Target, a phage-related protein (possibly a single domain of it): MAQTRQILEANDNVTDTLREAMSHVPPHLAAGVAQKFTALFEMYEEGHDWKVPAQCNVEGDLEARRKFYALKVKQVRCYGWYYRGNFVISHYIYKKQQKLSKADTRAVQENYRAWLQTIGEENE

Starting design, a 64-residue minibinder: MIAELKRAAREIPESPEAQARFAEVALDVQSEATKTGDRELFRAQVRVVKSVPGLDLDDDDDDD

Predicted structure:
């Protein structure tokens, strides 16, 4: 029937990256940003896909033929990838510019590879 | 963690800094729920976050 959808975190540092990204959000907007992310996660877990490109967009490659995505709220981005119907959060950033740097892409790729080891699914 | 979130929610009307504090707690609770797979915690966090007045971050304020 419907499969379970969950929002997962790739590592124990995701919360720290969220705090750092949110520290750049103007304080009077911070609660609304949090509410919007909460709504995005709730709708995904309820079985609704995010709208492209308004809510979510393809941002780059994890490896050959595997993409990673960004959820977008104001200047805050939540990077992650899909896995068996779940969305796995790599980390958050605050975007000063619209284009993702090579360093940012490498960070997602490194988090992805580390996460594969924690779940025991490396190159199967 | 829900009790802390409810306390932070009550403080929101006082200042932008209280909003930032609420946001931090709300997202920390969400992160804990996602780490542990605790769906009841996630639902409780959602209920509190949705109950707070003045969190209207208009859908049209998307960045590009």
């Amino acid at each position: 029937m419907a499969q379970t959808r969950q929002i997962l975190e790739a590592n124990d540092n995701v919360t720290d990256t969220l705090r750092e990204a949110m520290s750049h959000v103007p304080p009077h907007l911070a609660a609304g940003v949090a509410q919007k992310f909460t709504a995005l996660f709730e709708m995904y877990e309820e079985g609704h896909d995010w709208k492209v490109p308004a809510q979510c967009n393809v941002e780059g490659d994890l490896e050959a033929r595997r993409k990673f995505y960004a959820l977008k709220v104001k200047q805050v981005r939540c990077y992650g990838w899909y896995y068996r119907g779940n969305f796995v959060i790599s980390h958050y950033i605050y975007k000063k510019q619209q284009k993702l740097s090579k360093a940012d892409t490498r960070a997602v790729q490194e988090n992805y590879r580390a996460w594969l080891q924690t779940i025991g699914e490396e190159n199967e | 963690m829900i009790a802390e979130l409810k306390r932070a929610a009550r403080e929101i009307p006082e200042s932008p800094e209280a909003q930032a504090r609420f946001a931090e707690v709300a997202l920390d609770v969400q992160s804990e729920a996602t780490k542990t797979g605790d769906r009841e915690l996630f639902r409780a966090q959602v209920r509190v976050v949705k109950s707070v007045p003045g969190l209207d971050l208009d859908d049209d304020d998307d960045d590009d």

The site was mostly helical, running from target T15 to E45, with strand residues such as I7 and E9 at one edge and K74 in a nearby loop. The starting binder laid its second helix across target L18, M22, P27 to A34, and F41. Its third helix met Q35 to E45, and its acidic tail reached K36 and K74. All structures and effects on binding described here were computed, and none was measured. Each step was applied to the incumbent, the best design up to that point, and compared with it.

## Step 1

S31->N/K35->N/L55->F caused a large predicted loss, with no reliable bound structure. Binder S31 had hydrogen-bonded to target E9 and T15, K35 had rested against E9, and L55 against A31 and Q35. The bulkier asparagine at 31 or phenylalanine at 55 may have crowded the interface, but the effects could not be separated.

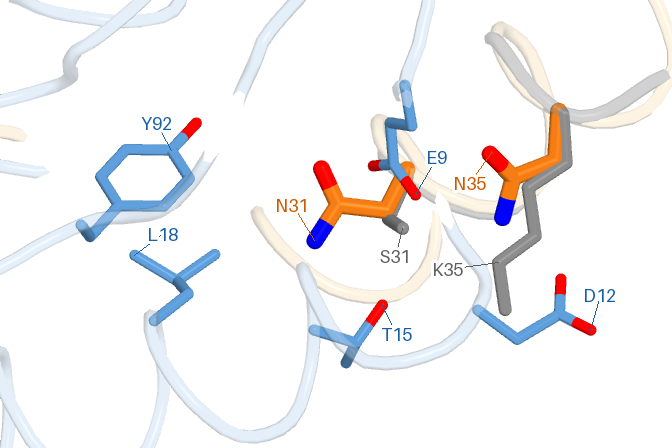
S31->N and K35->N overlaid on the earlier pose near target E9, D12 and T15, with old side chains gray, new ones orange and target residues blue. Each close-up shows one of several predicted models, with close polar atoms joined by dashes; only those that persist from model to model count as bonds in the text.

## Step 2

Q19->M/F22->M was predicted to weaken binding severely, and the complex could not be modelled with confidence. Both original binder residues had lain against target A31, with Q19 also meeting H28. Flexible methionines may have covered this patch less well than a polar amide and a rigid ring. The starting design remained the incumbent.

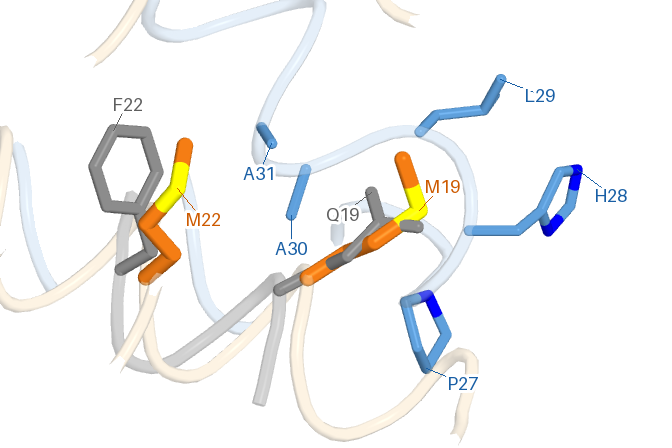
Q19->M and F22->M beside target P27, H28, A30 and A31.

## Step 3

P16->T/V49->T/L55->T underperformed in silico. Binder T16 still met target P27 and H28, and T49 preserved valine's contacts with Q35 and T38, including the backbone hydrogen bond. Binder T55 gained a hydrogen bond to Q35 but lost contact with A31. Reduced nonpolar surface was a plausible cause, which the extra bond evidently did not offset.

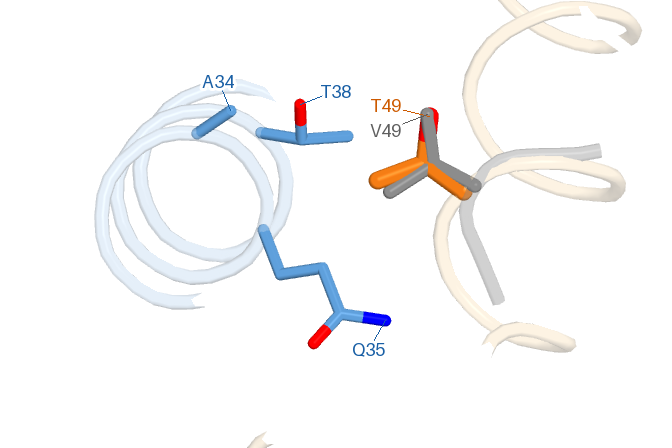
V49->T beside target A34, Q35 and T38.

## Step 4

With A23->G/T34->I/D61->E, the modelled interface was essentially unchanged in quality. Binder I34 added target I7 and F41 to the L8 and E9 contacts of threonine, and E61 formed a salt bridge with K74. Glycine at 23, however, only grazed the A30 on which alanine had rested. Gains and losses may have cancelled, and the variant was not retained.

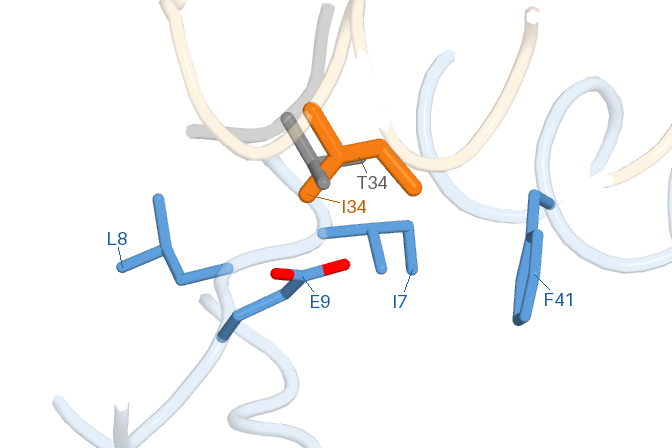
T34->I among target I7, L8, E9 and F41.

## Step 5

A23->N/V46->P produced a large predicted loss and no dependable pose. Binder A23 had sat against target A30, where asparagine may have lacked room, and V46 against T38 and E42. Proline lacks the backbone NH needed for helical hydrogen bonding, so disruption of the binder's third helix was also a likely contributor.

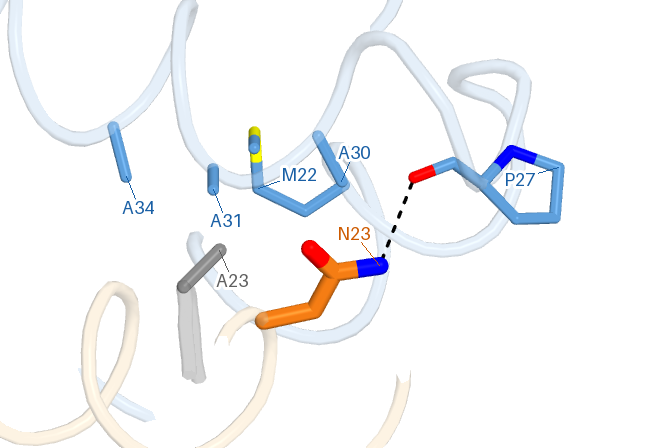
A23->N near target M22, P27, A30, A31 and A34.

## Step 6

T34->L/V46->I improved the modelled interface and became the incumbent. Binder L34 contacted target I7 and E9, where threonine had met L8 and E9. Binder I46 kept T38 and exchanged E42 for Q35 and A39. Nearby contacts also rearranged, with binder Q19 gaining a hydrogen bond to the backbone of target H28. Both replacements enlarged the nonpolar surface, which probably filled the interface better, though neither was tested alone.

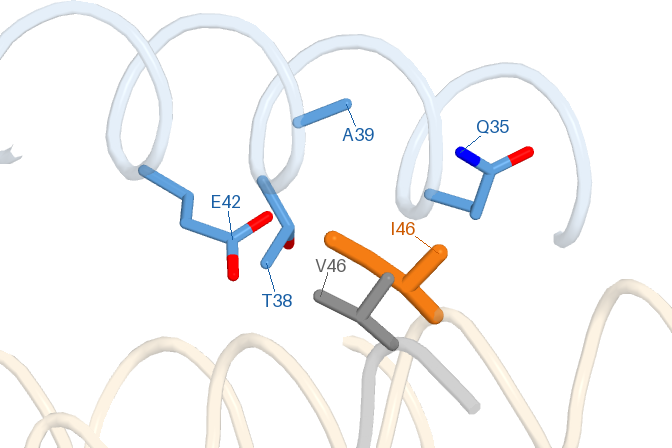
V46->I near target Q35, T38, A39 and E42, with the earlier binder overlaid on the variant's pose.

## Step 7

Q30->L/K50->L gave a predicted gain and was carried forward. In the incumbent, binder Q30 had hydrogen-bonded to target T38 and the A34 backbone while lying against F41. Leucine kept only the F41 contact. At binder position 50, lysine had rested on target Q35, whereas leucine covered T38 and A39.

The pose shifted, restoring the contacts of binder P16 with target H28 and of A20 with P27, while Q19 lost its bond to H28. Nonpolar packing on this target helix appeared to be worth more than the hydrogen bonds surrendered.

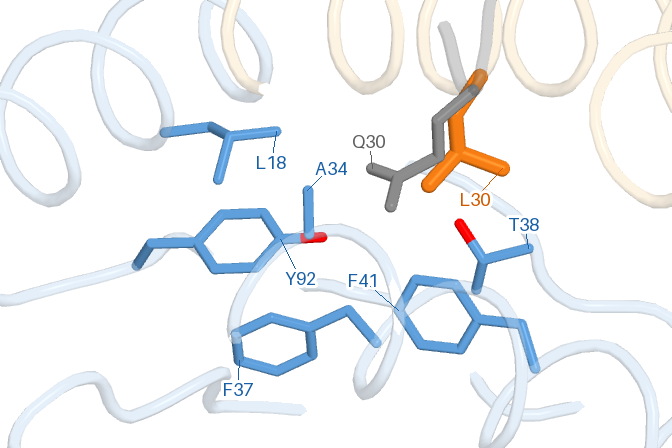
Q30->L among target L18, A34, F37, T38 and F41.

## Step 8

The L30->A/F42->R variant was expected to be a weaker binder. Alanine at binder position 30 no longer reached target F41. Binder R42 formed a salt bridge with E45, against which phenylalanine had packed, but binder R39 lost its own bridge to that glutamate. The variant thus seemed to give up hydrophobic contact while merely exchanging one ion pair for another.

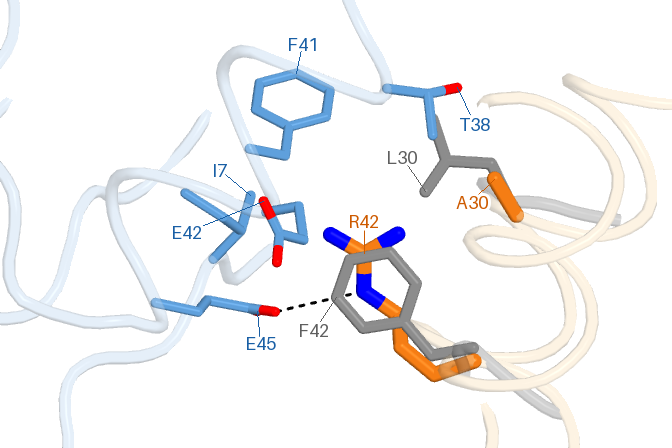
F42->R and L30->A near target T38, F41, E42 and E45.

## Step 9

With F22->A/L34->I, the modelled interface deteriorated sharply, leaving no trustworthy pose. Binder F22 had contacted target A31, and L34 had contacted I7 and E9. Isoleucine at 34 had been tolerated in step 4, although in a different background. Suspicion therefore fell mainly on loss of the F22 ring, which was also removed in step 2 and may have supported the binder's own fold.

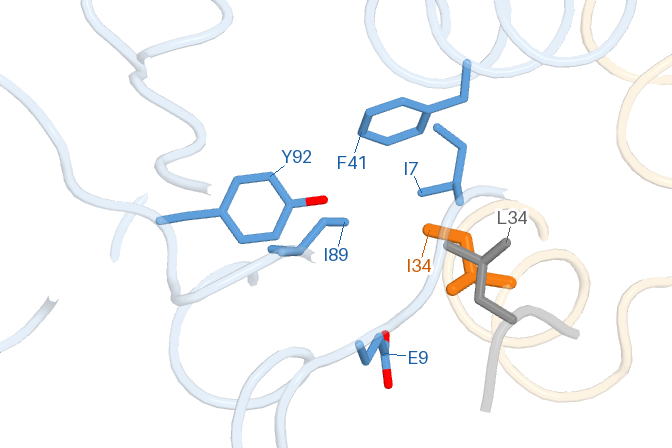
L34->I near target I7, E9, F41 and I89.

## Step 10

L27->Q/S31->R was predicted to weaken binding greatly, and no confident complex emerged. Binder L27 had occupied a hydrophobic patch formed by target L18, M22 and A34, a poor setting for a polar amide. Arginine also replaced the compact S31, which had bonded to target E9 and T15. Either change could have been sufficient.

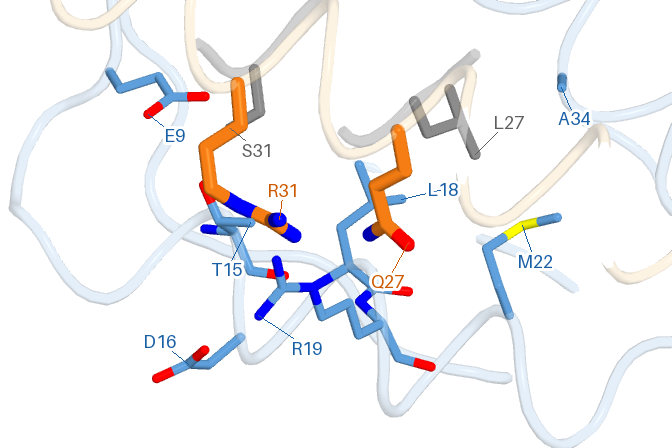
L27->Q and S31->R overlaid on the earlier pose near target E9, T15, L18, M22 and A34.

## Step 11

L27->F/D58->Q performed about as well as the incumbent in silico and was not adopted. Binder F27 kept target L18, M22 and A34 and additionally reached F37, while binder S31 lost its hydrogen bond to E9. Position 58 made only glancing contact with target K74 in either form. The hydrophobic patch apparently had room for an aromatic ring, without a net benefit here.

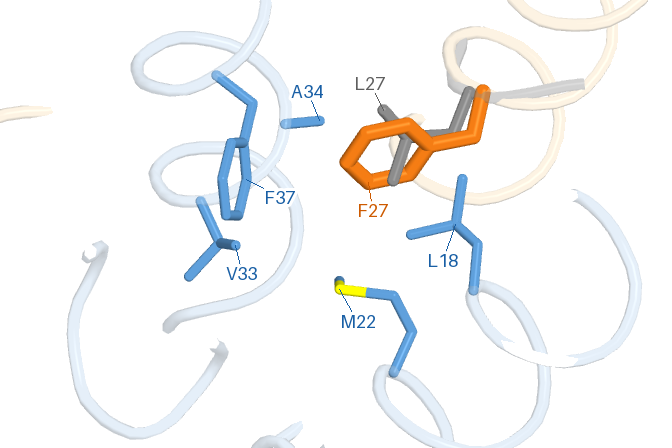
L27->F among target L18, M22, V33, A34 and F37.

## Step 12

A20->S/S31->R resulted in a large predicted loss, again without a credible bound structure. Binder A20 had rested on target P27, and serine was a modest change there. Arginine at 31 was shared with step 10, making it the likelier cause. Despite the nearby negative charge of target E9, the space beside T15 probably suited only a small side chain, a reading consistent with step 1.

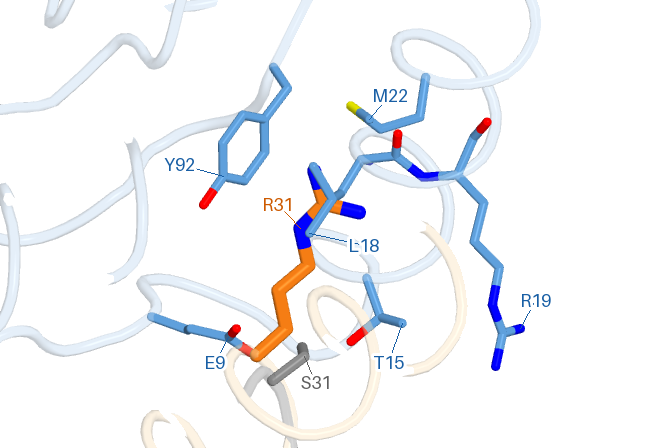
S31->R overlaid on the earlier pose near target E9, T15, L18 and R19.

## Step 13

A8->L/K35->R/D63->T outperformed the incumbent in silico and replaced it. Binder position 8, in the first helix, had no persistent target contact before or after. Like lysine, R35 only brushed target E9 and D12. Binder T63 gave up the aspartate's salt bridges with target R77 and K95 and lay loosely near A54. These contacts did not explain the gain.

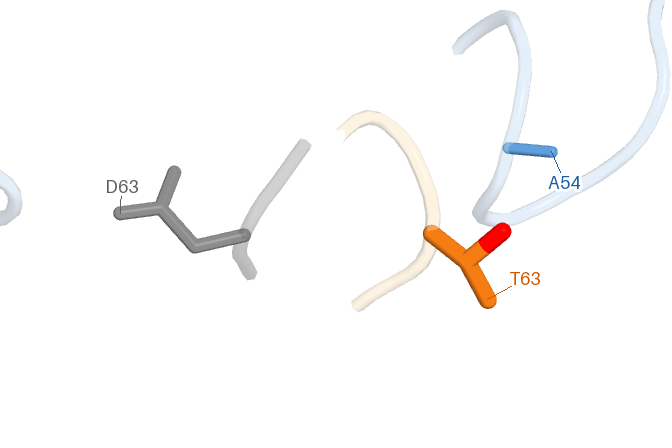
D63->T near target A54, with the earlier binder overlaid on the variant's pose.

## Step 14

The modelled interface deteriorated with D28->E/L55->V. Binder E28 preserved the salt bridge with target R19. The shorter V55 lost A31 and scarcely reached Q35, although binder L50 gained contact with Q35. As with threonine in step 3, a short, branched side chain at 55 seemed unable to cover the surface that leucine had spanned.

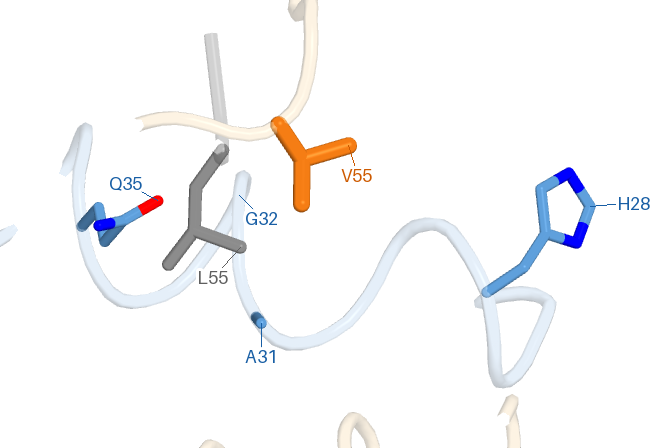
L55->V near target H28, A31, G32 and Q35.

## Step 15

A23->G/E24->H/L50->K was expected to be a weaker binder. Binder H24 gained contact with target M22, and K50 formed a salt bridge with E42 in place of leucine's packing on T38 and A39. Binder G23 loosened the contact with A30, and P16 left P27 and H28. Since G23 had appeared in a neutral variant in step 4, it was not clearly responsible. The result agreed with step 7 in suggesting a preference for leucine at 50.

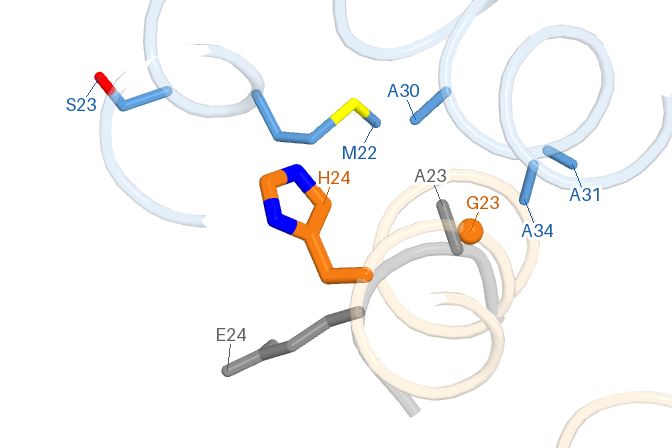
A23->G and E24->H near target M22, A30, A31 and A34.

## Step 16

A20->G/V49->S/L57->V led to a large predicted loss, although a pose was still obtained. Binder G20 made only faint contact with target P27, and P16 again lost P27 and H28. Binder S49 kept its backbone hydrogen bond to Q35 but no longer packed against that residue, and V57 exchanged V33 for K36. Binder D59 gained a salt bridge with K36, which apparently could not compensate for shrinking three nonpolar side chains at once.

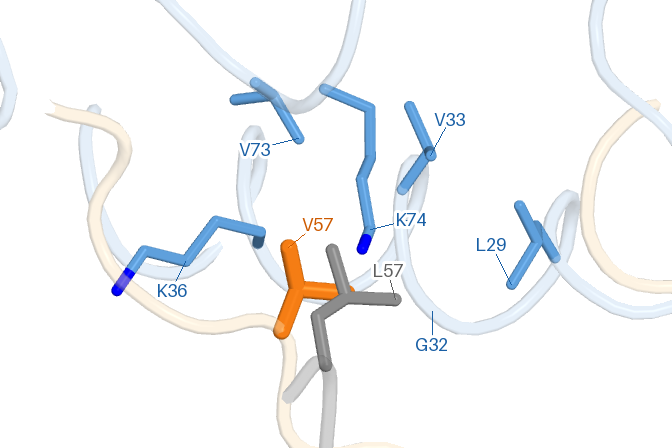
L57->V near target G32, V33, K36 and K74.

## Resulting design

The best design was that of step 13: MIAELKRLAREIPESPEAQARFAEVALDVLSEALRTGDRELFRAQIRVVLSVPGLDLDDDDDTD

It carried A8->L/Q30->L/T34->L/K35->R/V46->I/K50->L/D63->T, accumulated in steps 6, 7 and 13. Its interface was modelled with confidence, and it was expected to be a much stronger binder than the starting design.

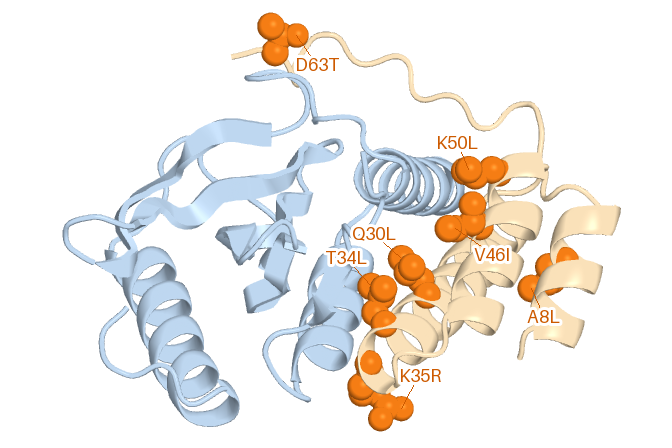
The whole final complex, with the target pale blue, the binder pale orange and side chains that differ from the start shown as orange spheres.

Because replacements were always made in groups, preferences at single positions remained inferences. The predictions favored a broad nonpolar face. On the binder's second helix, this meant leucine or phenylalanine at 27 against target L18, M22 and A34, leucine at 30 against F41, and leucine at 34 against I7, E9 and F41. Binder I46, V49 and L50 covered the target helix around Q35 to A39, while leucines at 55 and 57 continued the packing over A31 to V33. Against target P27 to A31, the favored design retained P16, Q19, F22 and the small A20 and A23.

Polar residues suited specific places: a compact serine at binder position 31 for target E9 and T15, an acid at 28 for R19, glutamine at 45 for T38, and arginine at 39 for E45. The predictions argued against enlarging S31, removing the F22 ring, placing proline in the third helix, shortening the interface leucines, and trading nonpolar packing for an extra hydrogen bond or salt bridge.